# Substitutions in a minibinder against a Pvc16 family protein

The target was a Pvc16 family protein from Psychroserpens.

Target sequence: MLLDTLRFIHLTLDTALKHTFKSRDAMISIAGVTSTTSKTPLRLSLVNIDAEHTQHVAISRQRSGSSTPTHKKLFVLISANPELSYDEGIRYLEEAMAWFESHEVFSQQTYVNLPKHIERITTEAYSQTLEGQSVLWQGLGAAYQPSVVYQLRVVVAADIGVTPAVSIEGDREVME

Starting binder sequence: HPSPTEKLLRKMGKEFLDENPEFTKEDRKEFRKELKAALKFLDKNGTLLSPKEAIEPALVFFAAFKQALQ

Folding the sequences together gives this model.
């Protein structure tokens, strides 16, 4: 689930960047900020996960087959490759940021290759203070590079939860 | 009559196959089958994508197909 989301965002962003820059080579890769093997201009790093199973988790422990969609939050860092010049890093980062500004929602209606169990993904920039940014990069163990954090909110299809709960008298399905 | 978006996507699909000569005959057949299914799905759901709006999703679809062959 988490990896499917990360791979989908990566493929989609990389495809868009390659088109924009007319590049046959990858423009962004899934890699940590300390990677010595990633050669792409940008790196996509998973830096936090919030496993938010609000109502679904509380309800499904016992009874209900009817479920609300579960929501998961992923925080991804897009950062410049430290081997780029400062100006080049900013140029690539700006284009990735522009892409996110026009891609706030991904749904099955637009992307047929979105994994079936994902109802939709929403994205938004995650604002950090200078202090928060410093703490993040300190925890990642690397010198700061031009970067931005995005929150990905993943809405998982409602039937993924406790479908076996049909036997709970209760597959009063959406009866609550 | 196919919509302008459908016409563009079919043209882009042909170009994609031409740009990937390493695909086997079976790969090409599977691609055409999947493209046809994707076009039918978009039409059935009443998607309002203009040709310009469809370019990136199409490129992603092609990239996903190529990745799955690996």
């Amino acid at each position: 689930m988490l990896l499917d989301t990360l791979r989908f965002i990566h493929l989609t962003l990389d495809t868009a960047l390659k088109h924009t820059f007319k590049s046959r080579d990858a423009m962004i890769s899934i890699a940590g900020v300390t990677s010595t093997t990633s050669k792409t201009p940008l790196r996509l790093s998973l830096v936090n996960i919030d496993a938010e199973h609000t109502q679904h988790v509380a309800i499904s422990r016992q009874r209900s087959g009817s479920s609300t969609p579960t929501h998961k939050k992923l925080f991804v860092l897009i950062s410049a490759n430290p081997e780029l010049s400062y100006d080049e890093g900013i140029r690539y980062l700006e284009e990735a940021m522009a892409w996110f500004e026009s891609h706030e929602v991904f749904s099955q209606q637009t992307y047929v290759n979105l994994p079936k169990h994902i109802e939709r993904i929403t994205t938004e920039a995650y604002s950090q203070t200078l202090e928060g940014q410093s703490v993040l990069w300190q925890g990642l163990g690397a010198a700061y590079q031009p970067s931005v954090v995005y929150q990905l909110r993943v809405v998982v299809a409602a039937d993924i939860g406790v479908t076996p709960a049909v036997s709970i008298e209760g597959d009063r399905e959406v009866m609550e | 009559h196919p919509s302008p978006t459908e016409k563009l996507l079919r043209k882009m699909g042909k170009e994609f196959l031409d740009e990937n000569p390493e695909f086997t005959k079976e790969d090409r057949k599977e691609f055409r089958k999947e493209l046809k299914a994707a076009l039918k799905f978009l039409d059935k759901n009443g998607t309002l994508l203009s040709p310009k709006e469809a370019i990136e999703p199409a490129l992603v679809f092609f990239a996903a197909f190529k990745q799955a062959l690996q």

All structures, gains, losses and neutral effects described here were computed, not measured.

## Mutant 1: K25E

Binder K25, on helix 2, had no stable contact with the target. K25E was predicted to be harmless but no improvement, and was not kept. The binder shifted on the target, yet E25 also stayed out of contact, which probably explains the tolerance for a reversed charge.

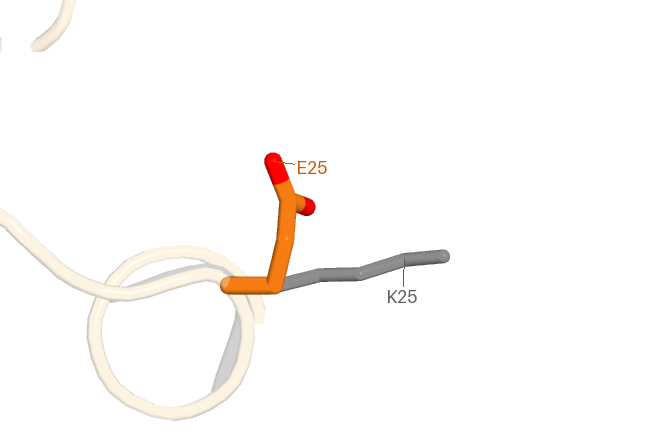
K25E, with the old side chain gray and the new one orange; target residues, blue in close-ups, are too distant to appear. Here and below, any dashes link polar atoms that lie close in one sampled model; only those that persist from model to model count as bonds in the text.

## Mutant 2: F41V

Binder F41, on helix 2, lay against V112 in a target loop. The predicted effect of F41V was positive, and this mutant became the parent. V41 kept the V112 contact, suggesting that a compact hydrophobic group fitted there better than an aromatic ring.

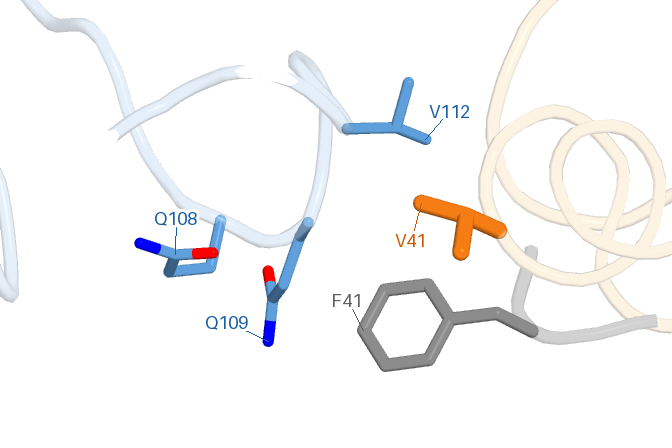
F41V beside target Q108, Q109 and V112.

## Mutant 3: L42A

In the parent, L42 on helix 2 touched target T110. L42A underperformed in silico and was dropped. A42 made no lasting contact, the binder moved, and its E56 stopped packing against target W99. A methyl group was probably too short to reach the loop.

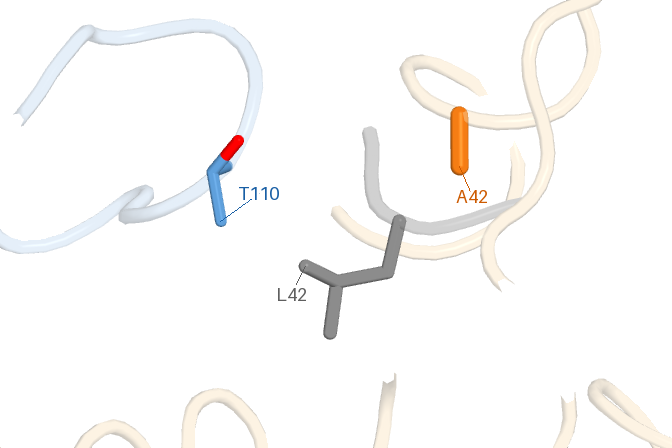
L42A beside target T110.

## Mutant 4: A38P and V41I

Binder A38 and V41, both on helix 2, rested on target V112. The calculation disfavored A38P with V41I, so the parent stood. Both new residues still met V112, and I41 also reached target Q109. These contacts did not explain the decline. Proline may have strained the helix, but neither substitution was tested alone.

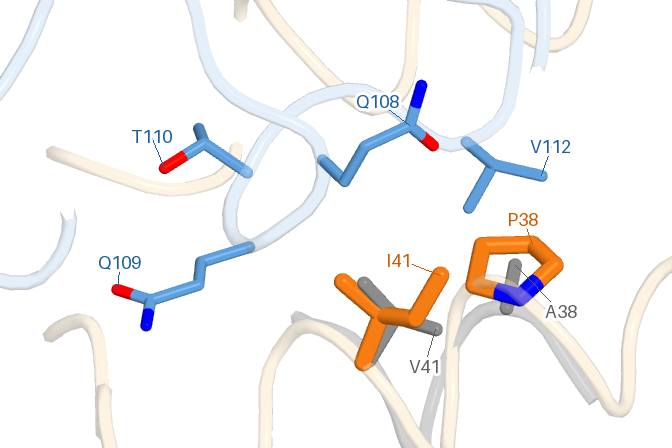
A38P and V41I with target Q108, Q109, T110 and V112.

## Mutant 5: V60Q and F61M

On binder helix 3, V60 touched the target's helical T12 and T15, while F61 touched its V112. The V60Q/F61M mutant was expected to be a weaker binder and was discarded. Q60 met target T12 and Y111 and hydrogen-bonded to N113, but left T15. M61 retained V112, while binder E56 lost its packing against target W99. A polar amide may have suited position 60 poorly, though the two effects could not be separated.

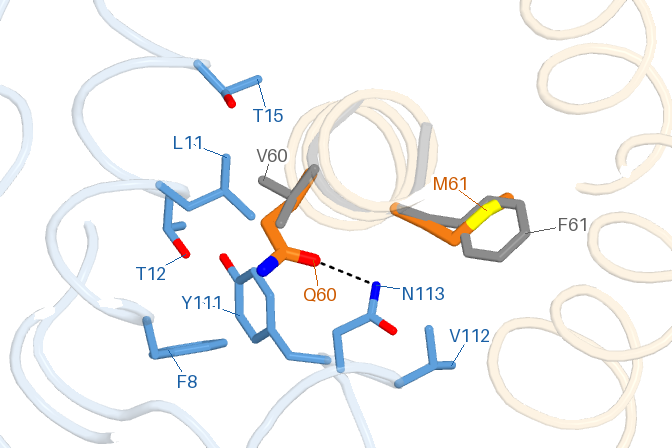
V60Q and F61M among target residues including T12, T15, Y111, V112 and N113.

## Mutant 6: A63H

Binder A63, on helix 3, sat against L11 in a target helix. A63H was predicted to be harmful and was not adopted. H63 hydrogen-bonded to target T15 instead, and binder V60 picked up L11. The new bond apparently did not compensate for placing a bulky polar ring at a small nonpolar contact.

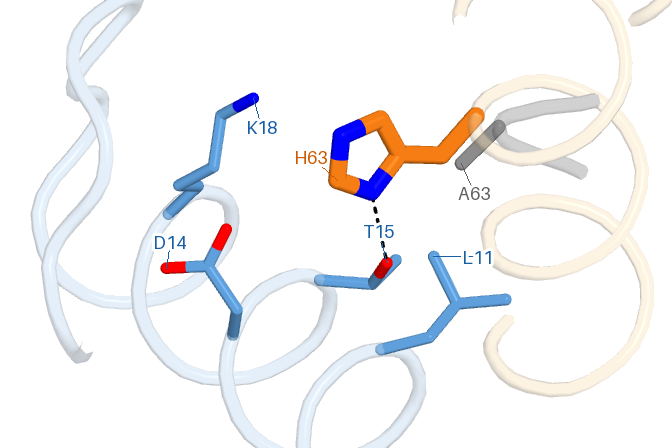
A63H with target L11, D14, T15 and K18.

## Mutant 7: P57H

Binder P57, on helix 3, nestled against target loop residues T110 and Y111. P57H had a strongly negative predicted effect and was rejected. H57 kept both contacts and hydrogen-bonded to the T110 backbone, while binder N45 bonded to the target's Q109 backbone. However, binder E56 no longer packed against target W99 and H103, nor binder F61 against target V112. The larger ring probably disturbed the surrounding fit.

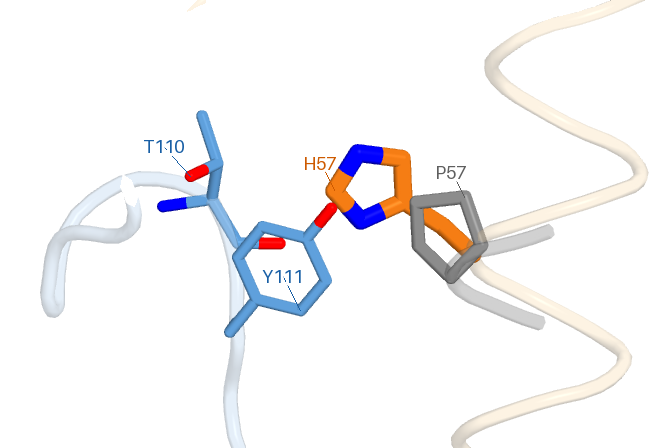
P57H beside target T110 and Y111.

## Mutant 8: V41I and P57E

The parent's V41 touched target V112, and its P57 touched T110 and Y111. Combining V41I with P57E was heavily disfavored by the calculation, and neither was kept. The binder could not be placed reliably, so no new contacts could be read. Given P57H, losing the proline was a plausible cause, although V41I may have contributed.

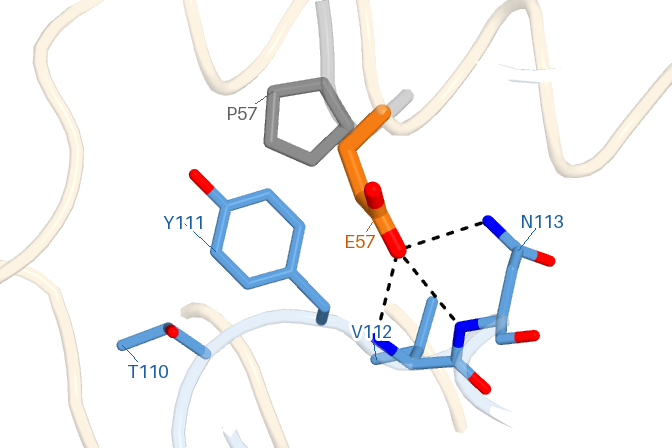
P57E with target T110, Y111, V112 and N113.

## Mutant 9: L42W

L42W replaced the binder leucine that contacted target T110. This mutant outperformed the parent in silico and succeeded it, carrying F41V along. W42 lay against target T110 and V112 and hydrogen-bonded to the T110 backbone. Its indole offered a broad surface and an NH donor, likely advantages over both leucine and alanine.

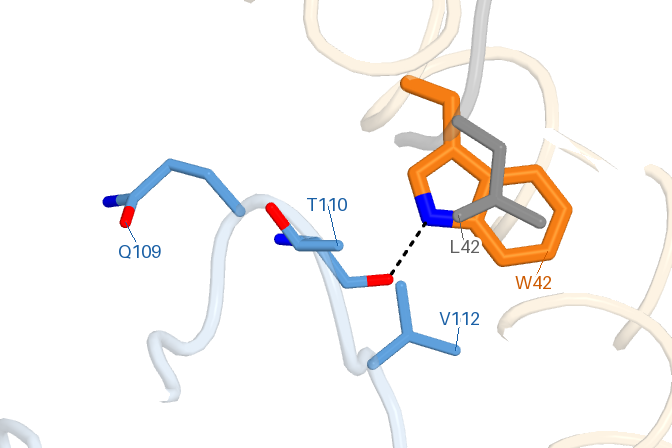
L42W with target Q109, T110 and V112.

## Mutant 10: E56T

Binder E56, on helix 3, hydrogen-bonded to target W99, H103 and Y111 and packed against A16, W99 and H103. E56T was predicted to be very harmful, so glutamate stayed. T56 only grazed the former hydrogen-bond partners, and binder A63 lost target L11. Threonine presumably lacked the reach and the carboxylate needed for this network.

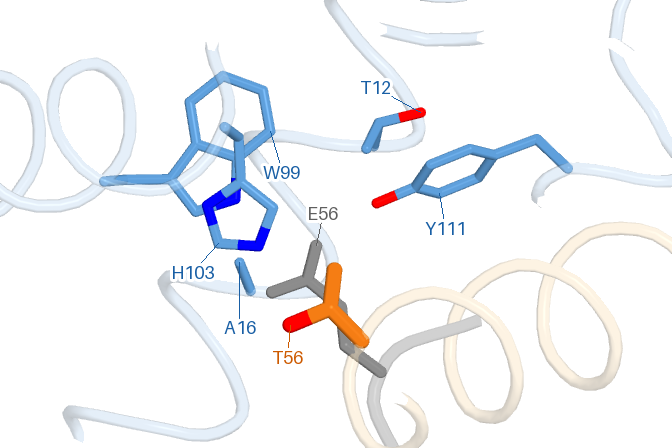
E56T with target T12, A16, W99, H103 and Y111.

## Mutant 11: L9V

Binder L9, on helix 1, made no persistent target contact. The predicted effect of L9V was neutral, leaving the parent unchanged. V9 was likewise outside the interface, where a conservative exchange seemed to matter little.

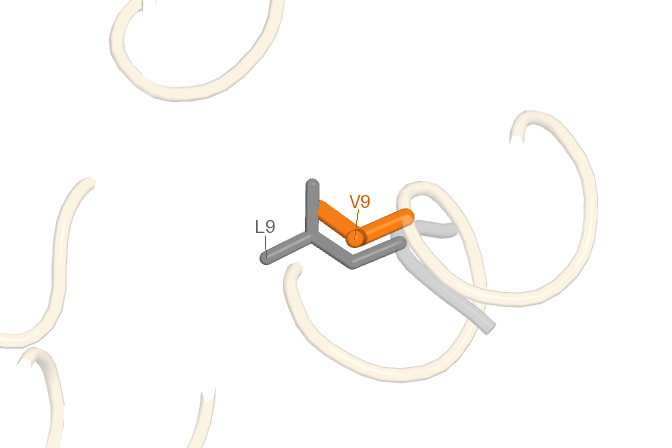
L9V, with no target residue near enough to show.

## Mutant 12: V60A

The parent's V60 bridged target T12, T15 and Y111. V60A was expected to give a weaker binder and was set aside. A60 reached only Y111, and binder E56 lost its packing against target H103. Valine's branched side chain was probably needed to fill the space between the target's helix and loop.

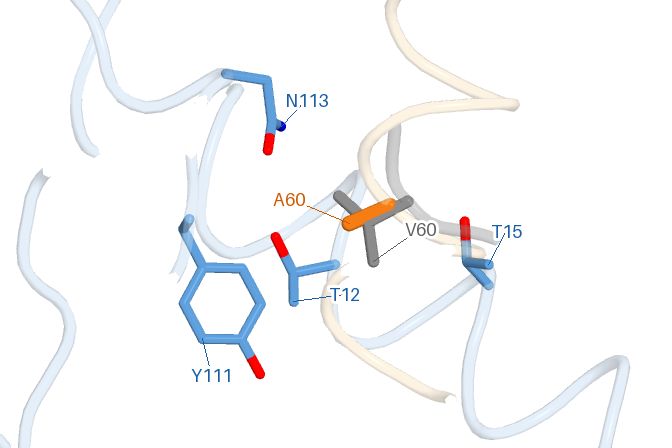
V60A with target T12, T15, Y111 and N113.

## Mutant 13: E26A and E53L

Neither binder E26, on helix 2, nor E53, on helix 3, touched the target consistently. Together, E26A and E53L were predicted to be helpful, and both joined F41V and L42W in the parent. Neither new residue formed a stable contact, so the gain had no direct explanation at these sites. Reduced negative charge or altered helix stability might have contributed, but neither substitution could be credited alone.

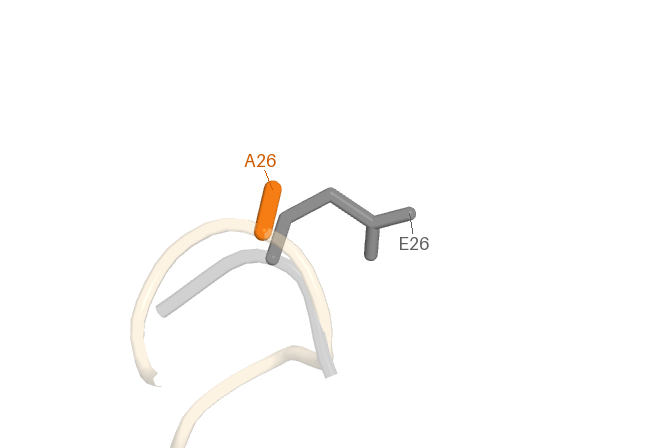
E26A, with no target residue in drawing range.

## Mutant 14: R32K and W42L

On binder helix 2, R32 had no regular target partner, whereas W42 touched target T110 and V112 and bonded to the T110 backbone. R32K with W42L greatly underperformed in silico and was dropped. K32 remained out of contact. L42 touched both target residues without the hydrogen bond; binder V41 lost target Q109, while binder T47 bonded to the Q109 backbone. Given the earlier gain from L42W, removing the indole was the likelier cause.

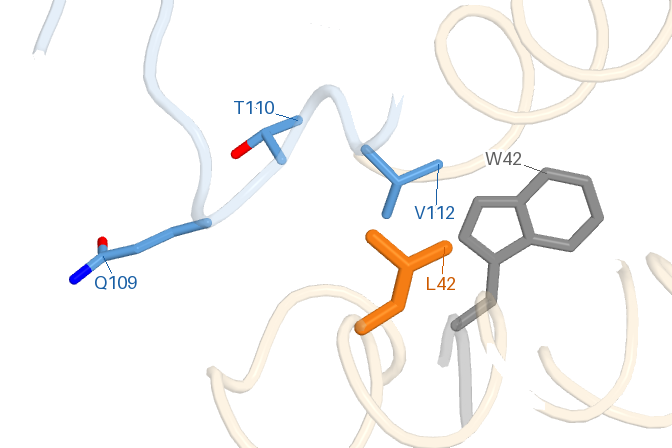
W42L with target Q109, T110 and V112.

## Mutant 15: N45E and T47L

Binder N45, on helix 2, leaned on target Q109, and T47, in the following loop, only brushed Q109 and T110. N45E with T47L had a negative predicted effect and was not retained. E45 kept Q109 and L47 settled against T110, but binder W42 lost its packing there. Leucine may have competed with tryptophan, although the added charge could also have mattered.

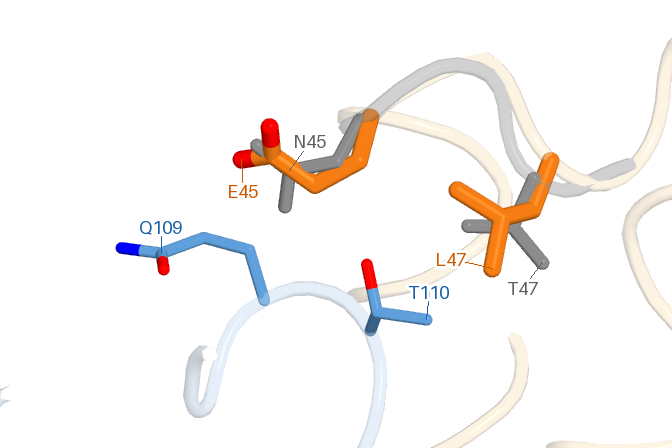
N45E and T47L beside target Q109 and T110.

## Mutant 16: V41G

The parent's V41 contacted target Q109 and V112. V41G was disfavored by the calculation, and valine remained. G41 held neither contact, and binder A38 also lost V112, although binder N45 gained hydrogen bonds to target T110 and the Q109 backbone. Glycine probably removed useful hydrophobic surface and may have loosened helix 2.

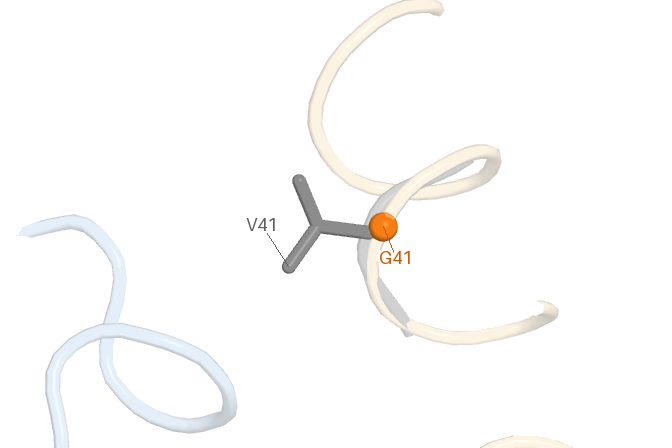
V41G, with the old binder overlaid on the new pose and no target residue near enough to draw.

## The best design and what the target favors

The best design carried E26A, F41V, L42W and E53L. It far outperformed the starting binder in silico, and its interface was predicted with confidence.

Final binder sequence: HPSPTEKLLRKMGKEFLDENPEFTKADRKEFRKELKAALKVWDKNGTLLSPKLAIEPALVFFAAFKQALQ

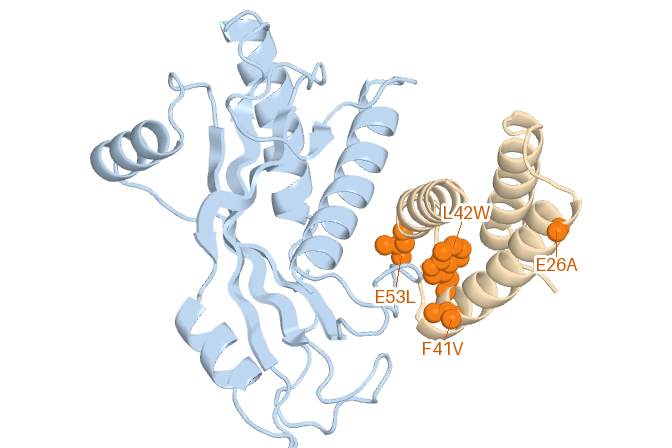
The whole final complex, with the target pale blue, the binder pale orange and side chains that differ from the start as orange spheres.

The predictions favored a binder whose helix 2 covered the target loop from Q109 to V112. Position 41 did best with a compact hydrophobic side chain, valine outranking both phenylalanine and glycine. Position 42 did best with tryptophan, which combined packing with a hydrogen bond to the target backbone. Binder A38 and N45 flanked this pair.

On helix 3, the calculations favored E56 for hydrogen bonds to target W99, H103 and Y111, P57 against T110 and Y111, a branched nonpolar V60 between T12, T15 and Y111, and a small A63 beside L11. Binder L59, F61 and A64 met target H19, V112 and N113, respectively, but none was varied alone.

The predictions argued against shortening binder residues 42, 56 or 60, removing the side chain at 41, or placing histidine at 57 or 63. New hydrogen bonds gave no net predicted benefit when existing packing was lost along with them.